# Mutations in a minibinder against a 2'-5' RNA ligase family protein

The target was a 2'-5' RNA ligase family protein from Actinomycetes.

Target sequence: MRCGVVVLVPEADAAVGAQRSRLDRSAGWGVGAHVTVLFPWLPPDRHSEEDLVRLAAAVASVPAFPCEFRRTAWFDEDVVFLEPEPAEPFRALTRAVWAAFPDHPPYEGAFDDEVTPHLTVGHAPLGTPDDLRAAEAAVLPLLPVRTTVDHVSVLAGRETDPTDAATAAEPWRLVAELPLGAADLSGRAARRR

Starting binder sequence: MEEVLKKLEKTMIAFYRHFVKKGKVREATTIAGKAIIVANATSDEKKVERVIKVLERAIEEGKLDEEELSEALREILEDELEERRR

Predicted starting complex, target first:
Amino acid sequence: MRCGVVVLVPEADAAVGAQRSRLDRSAGWGVGAHVTVLFPWLPPDRHSEEDLVRLAAAVASVPAFPCEFRRTAWFDEDVVFLEPEPAEPFRALTRAVWAAFPDHPPYEGAFDDEVTPHLTVGHAPLGTPDDLRAAEAAVLPLLPVRTTVDHVSVLAGRETDPTDAATAAEPWRLVAELPLGAADLSGRAARRR
Amino acid sequence: MEEVLKKLEKTMIAFYRHFVKKGKVREATTIAGKAIIVANATSDEKKVERVIKVLERAIEEGKLDEEELSEALREILEDELEERRR
């Protein structure tokens, strides 16, 4: 069982949901359209209340922010995704959570530098390159998607894989919902007075 | 301030333990996160003590009314914001 710290973007489901249902593994887990902040986090049977307080504090350090998804982008020919604008607050969330949990680097340390924030539409091998290009073409007229990022969600479940799947039908469950900080309450203003 | 923030942390842990046992994990994590946000927004120890009291009363009553607790925390935050406008 694994946990992920994500920003759910239900406003994107109208634009990407049909494509994600065919082309994104996480849709099969019952996970809606999302931007990953940190994965994996602590396993669901290893959370303490102190861990939840620490996670809540890390998330609260980043102010809530408006976000748009106006364009698609690609990782090689393998993943088509929506780019968040602005991207930097998502990077700030990842840095804050990782700093609070240094033994849990993004993607188990697969990347040395900052992870690119993205909202996946579809990926190989679930989609051929042609499937992914067709998905991109279908999604583009439905952009922009607008949201306000004001909380993260902690989701827990099994990563089902066609080669390993025994319980693929069980959806991931919500473990926590954690608000971001207030946008008007920068510590700079409070401290300088 | 350090002492009152330690008290807040202990109160949040007790709050989680109390309401996790009752199956209210989402609600507890949302409210505790709002408590941290309000506490981070102020340098006034009295306001942090008010945040602690909101959580302590919920534990004492054994009842998590998310709307009521959110409103109590928002009132503290609004008091801080109003003071800043002066």

All structures and binding outcomes described here were predicted by computer rather than measured.

## Step 1: V20R

V20R, in the binder's first helix, was expected to help. Val20 had made no lasting contact, whereas Arg20 formed a salt bridge with target Glu49 and a hydrogen bond to the backbone of target His47. Its length and positive charge probably suited this acidic patch. The variant became the parent sequence.

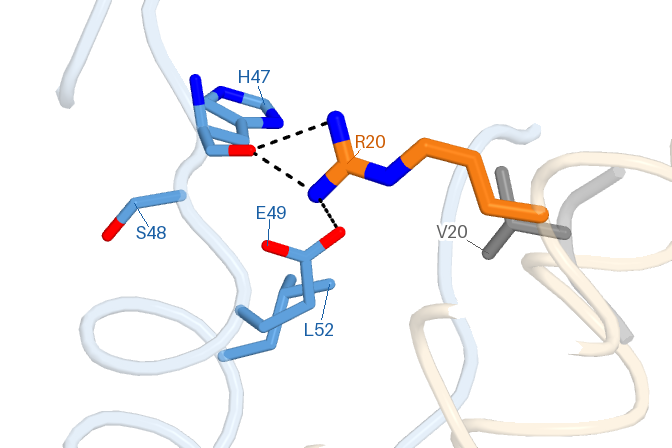
V20R near target His47, Ser48, Glu49 and Leu52, with the old side chain gray, the new one orange and target residues blue. These views use one predicted model apiece and draw its polar contacts as dashes; a bond that most other predictions lack is treated as absent in the text.

## Step 2: I37Q/L81A

Pairing I37Q in helix 2 with L81A in helix 4 left predicted affinity about the same. Binder Ile37 had lain along the target loop from Pro179 to Ala182. Gln37 stayed against Gly181 and Ala182 of that loop and hydrogen-bonded to its Leu180 backbone, while Ala81 gave up the leucine's contact with target Leu185. Gains and losses may have cancelled, and neither mutation was kept.

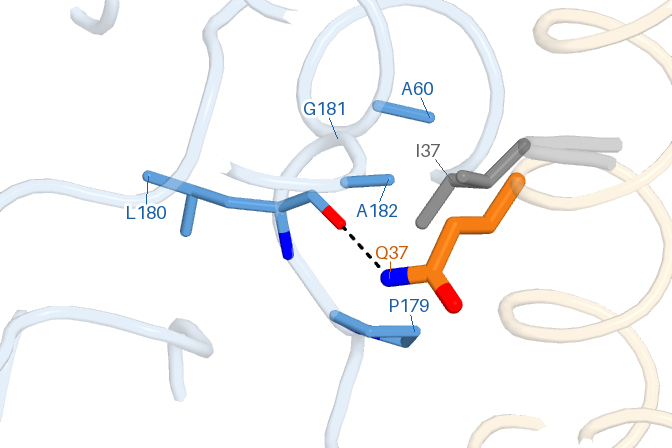
I37Q beside target Ala60 and Pro179 through Ala182.

## Step 3: A41Y

With A41Y in helix 2, the design ranked lower. Ala41 had rested against target Leu185, but the much larger tyrosine only grazed it, suggesting that the ring could not settle where a methyl group had fitted. The alanine stayed.

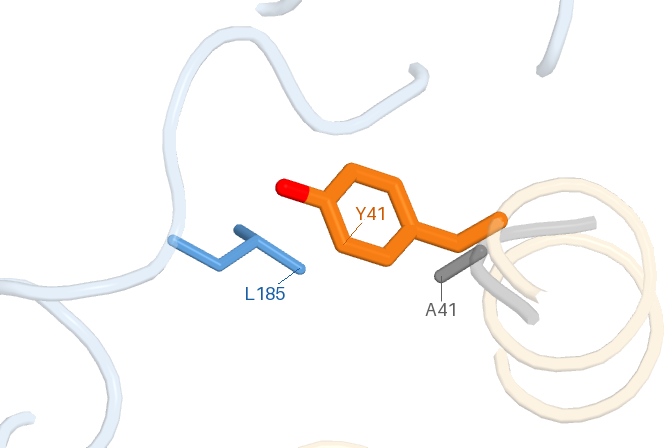
A41Y next to target Leu185.

## Step 4: V25L/D79E

V25L/D79E, in helices 2 and 4, came out ahead in the prediction. Val25 had scarcely reached target Leu52 and Val175. The longer Leu25 sat against target Leu52, while binder Thr29 lost its own contact there. Neither Asp79 nor Glu79 engaged the target steadily. Better hydrophobic packing was a plausible reason, but glutamate also favors helices more than aspartate does, and the mutations were not tested apart. Both entered the parent sequence.

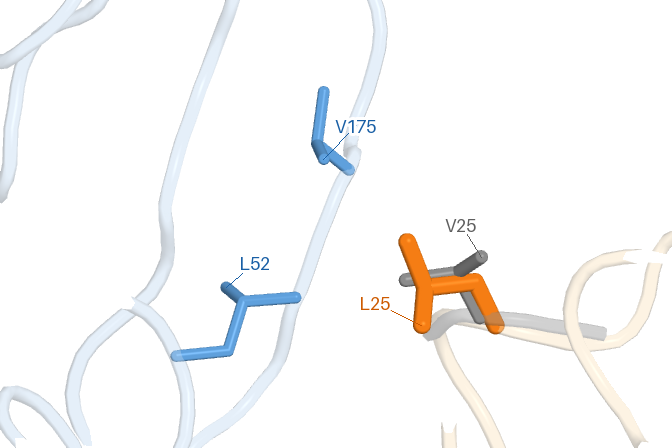
V25L with target Leu52 and Val175.

## Step 5: M12F

M12F, in helix 1, was computed to be strongly unfavorable. Both methionine and phenylalanine contacted target Val53, but binder Ile36 lost touch with target Ala57. A rigid ring may have disturbed a fit that flexible methionine allowed, although this small contact change hardly explained so large a drop. Met12 was retained.

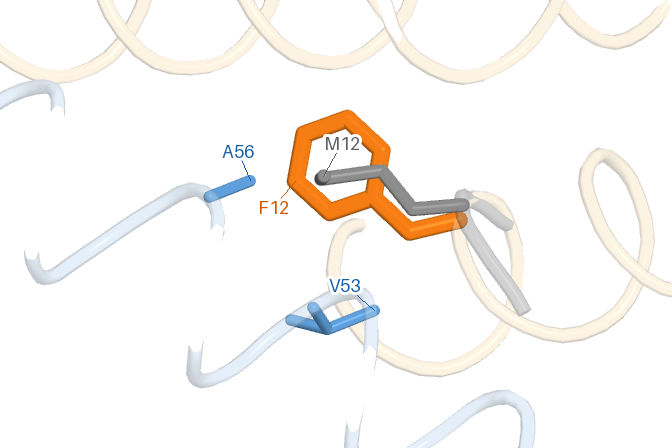
M12F near target Val53 and Ala56.

## Step 6: R17K

R17K, in helix 1, ranked level with the parent sequence. Arg17 had formed salt bridges with target Glu49 and Glu50, whereas Lys17 merely leaned on Glu49. Binder Arg20 also lost its hydrogen bond to target His47. These polar links seemed dispensable here, perhaps because water competes for surface charges. The mutation was not adopted.

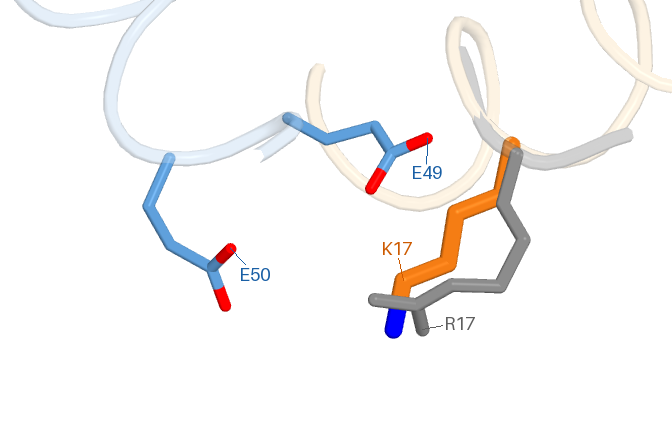
R17K beside target Glu49 and Glu50.

## Step 7: Y16V/I37W

Predicted affinity was lower for Y16V/I37W, in helices 1 and 2. Tyr16 had covered target Glu49, Leu52 and Val53, of which Val16 reached only Glu49. Trp37 kept the isoleucine's contact with target Gly181 but exchanged Pro179 and Leu180 for Ala182. Among several nearby rearrangements, binder Thr29 lost its hydrogen bond to the backbone of target Glu177. Either mutation could have been responsible, and both were dropped.

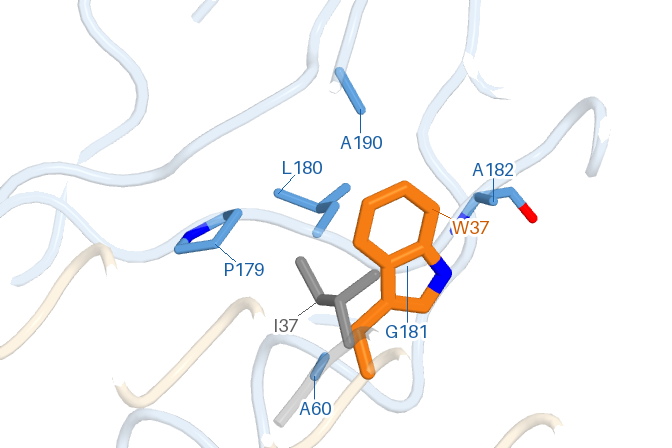
I37W with target Ala60, Pro179 through Ala182, and Ala190.

## Step 8: R84K

R84K, near the end of helix 4, made little difference to the prediction. Arg84 had only brushed target Leu185, and Lys84 found no stable partner, so there was apparently little to lose. The parent sequence stood.

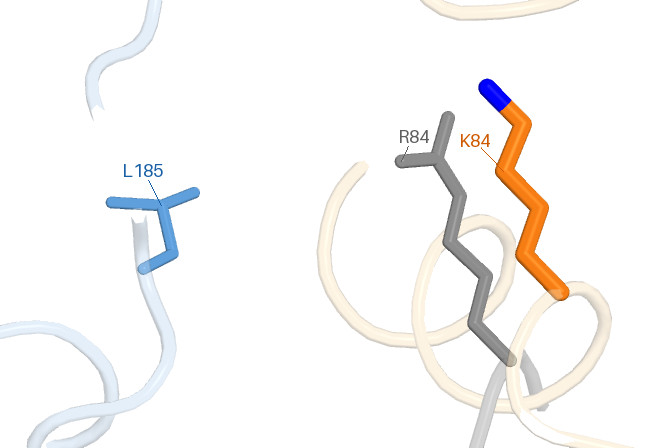
R84K near target Leu185.

## Step 9: Y16L

For Y16L, in helix 1, predicted affinity was higher. Leu16 kept the tyrosine's contact with target Glu49 but not those with Leu52 and Val53, and binder Ile37 lost contact with target Leu180. The contacts therefore did not explain the gain. Leucine's strong preference for helices, which tyrosine and valine lack, was one possible contribution. Y16L joined the parent sequence.

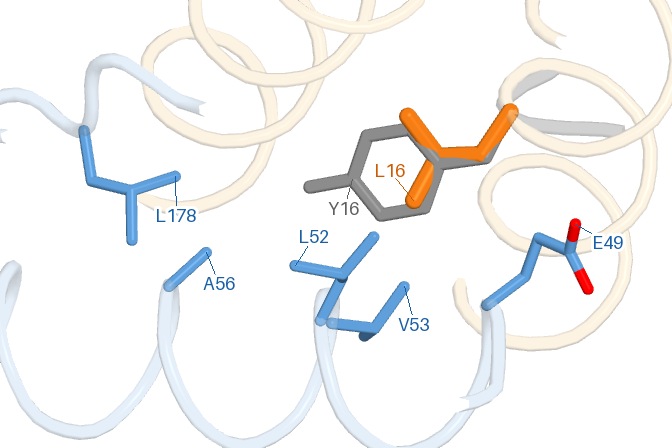
Y16L among target Glu49, Leu52, Val53, Ala56 and Leu178.

## Step 10: R84I

R84I, in helix 4, was computed to be neutral. Arg84 had made glancing contact with target Leu185 and Arg192, and Ile84 made none that persisted. Like the lysine variant, this suggested a peripheral position. The mutation was set aside.

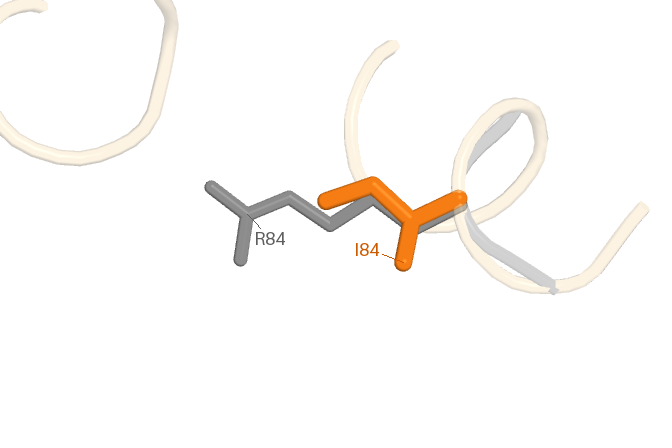
R84I, with the old binder laid onto the new pose and no target residue close enough to draw.

## Step 11: R17A/R20E

The helix 1 pair R17A/R20E came out about even with the parent sequence. Ala17 still touched target Glu49, but the arginines' salt bridges to it disappeared, as did the hydrogen bond from Arg20 to target His47. Glu20 also placed a negative charge near target Glu49. These contacts did not account for an even result, though the binder shifted its pose and may have compensated that way. Both arginines were retained.

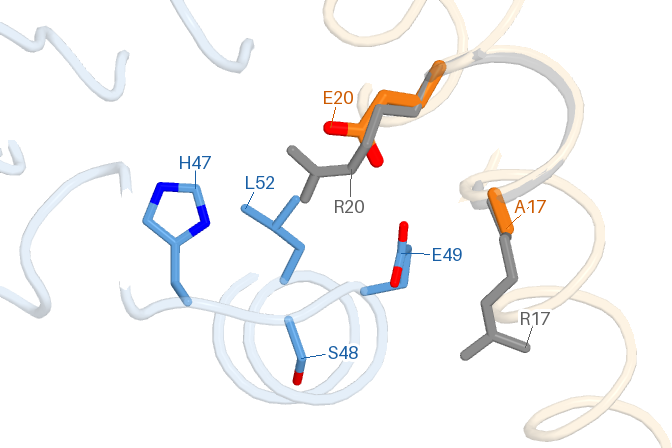
R17A/R20E near target His47, Ser48, Glu49 and Leu52.

## Step 12: L16D/R17K

L16D/R17K, also in helix 1, was expected to hurt greatly. Leu16 and Arg17 had both lain against target Glu49, the arginine forming a salt bridge, but the variant could not be placed reliably on the target. Since R17K alone had been neutral in an earlier parent sequence, suspicion fell on Asp16, a poor helix former that would put an acid beside target Glu49. L16D was never tested alone, so this remained an inference. The pair was discarded.

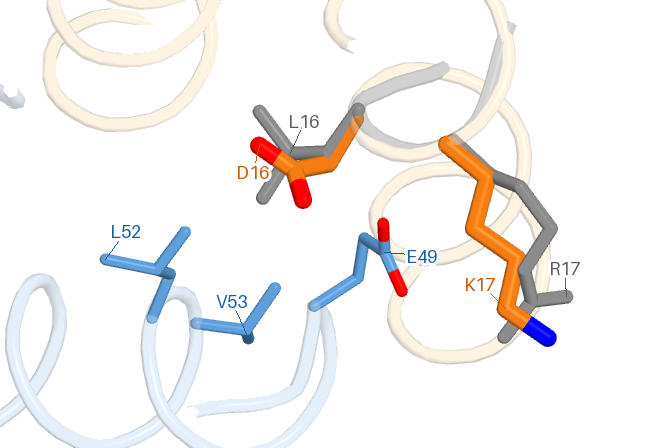
L16D/R17K laid onto the earlier design's pose, with target Glu49, Leu52 and Val53.

## Step 13: R26K

Predicted affinity held steady with R26K in helix 2. Arg26 had stretched along the target strand from Leu174 to Glu177 and formed a salt bridge with that glutamate. Lys26 preserved all of this except the contact with target Val175, so either long, basic side chain appeared adequate. The parent sequence kept Arg26.

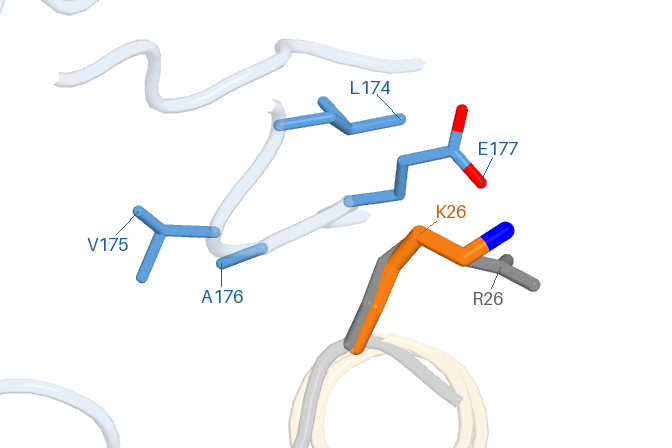
R26K along target Leu174, Val175, Ala176 and Glu177.

## Step 14: I37A

I37A, in helix 2, came out behind in the prediction. Ile37 had nestled against target Pro179 and Gly181, whereas Ala37 only skimmed target Ala60 and Leu180. Contacts in helix 1 rearranged, and binder Arg26 no longer packed against target Ala176 and Glu177. Alanine was probably too short to support the target loop, and it was not carried forward.

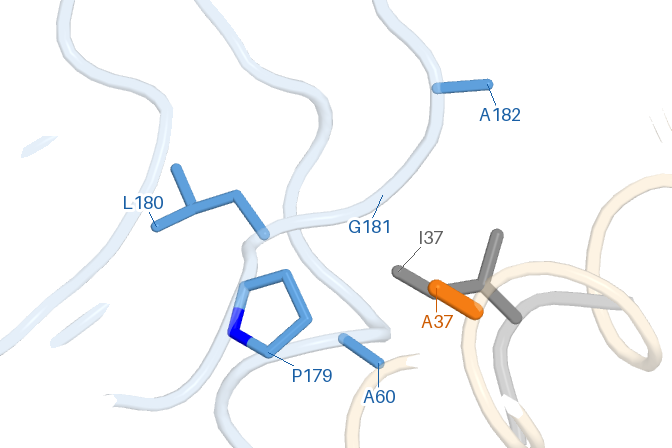
I37A beside target Ala60 and Pro179 through Ala182.

## Step 15: R17V/R26K

Combining R17V in helix 1 with R26K in helix 2 left the ranking essentially unchanged. Val17 still touched target Glu49, and Lys26 lay against target Leu174, Ala176 and Glu177, but neither kept its predecessor's salt bridge. Binder Arg20 gained packing against target Glu49. The remaining contacts may have been enough without those charge pairs. Neither mutation was kept.

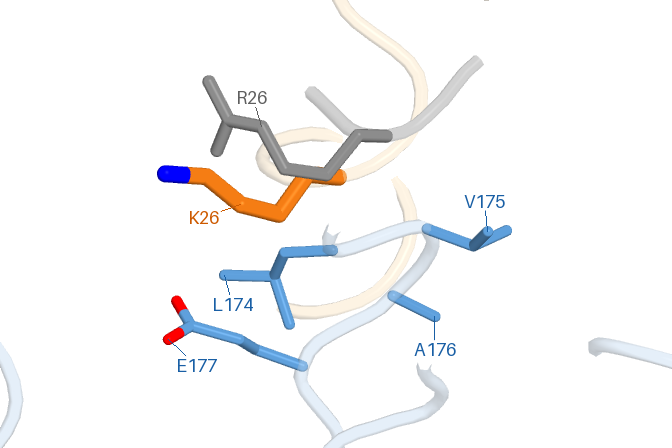
R26K with target Leu174 through Glu177.

## Step 16: I36T

I36T, in helix 2, was expected neither to help nor to hurt. Ile36 had sat on target Ala56 and Ala57, while the smaller, more polar Thr36 made only light contact with target Ala57 and Ala60. The binder also moved, which may have offset the lost packing. The parent sequence was unchanged.

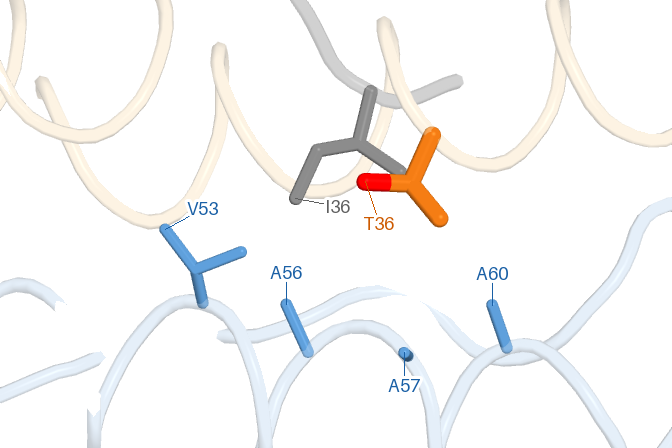
I36T near target Val53, Ala56, Ala57 and Ala60.

## The final design: Y16L/V20R/V25L/D79E

The best design was the parent sequence established in step 9. It ranked far higher than the start, and its interface was predicted with confidence.

Final binder sequence: MEEVLKKLEKTMIAFLRHFRKKGKLREATTIAGKAIIVANATSDEKKVERVIKVLERAIEEGKLDEEELSEALREILEEELEERRR

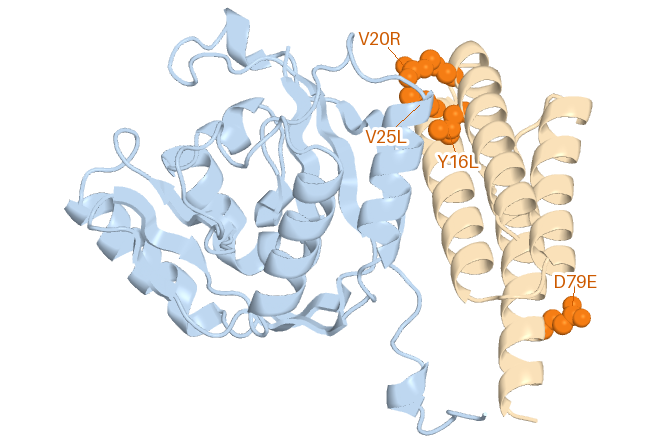
The final complex, with the target pale blue, the binder pale orange and side chains that differ from the start as orange spheres.

## What the predictions favored

Binder helix 1 faced a target surface where acidic Glu49 and Glu50 adjoined hydrophobic Leu52 and Val53. Here the predictions favored flexible methionine at binder position 12, leucine at 16 and arginine over valine at 20. Charge pairing did not appear essential, since variants that replaced Arg17, even together with Arg20, could rank level.

In helix 2, the favored design placed Leu25, introduced along with Glu79, against target Leu52. Position 26 accepted arginine or lysine along the target strand, where binder Thr29 and Thr30, never mutated, hydrogen-bonded to the backbone of target Glu177. Position 37 seemed to need a medium-sized side chain against the target loop around Gly181, with isoleucine retained and glutamine tolerated alongside L81A. Binder positions 36 and 84 tolerated the substitutions tried.

The predictions argued against phenylalanine at binder position 12, tyrosine at 41 and alanine at 37. They also disfavored the pair Y16V/I37W and, much more strongly, the pair that put aspartate at 16, a position next to the target's acidic patch.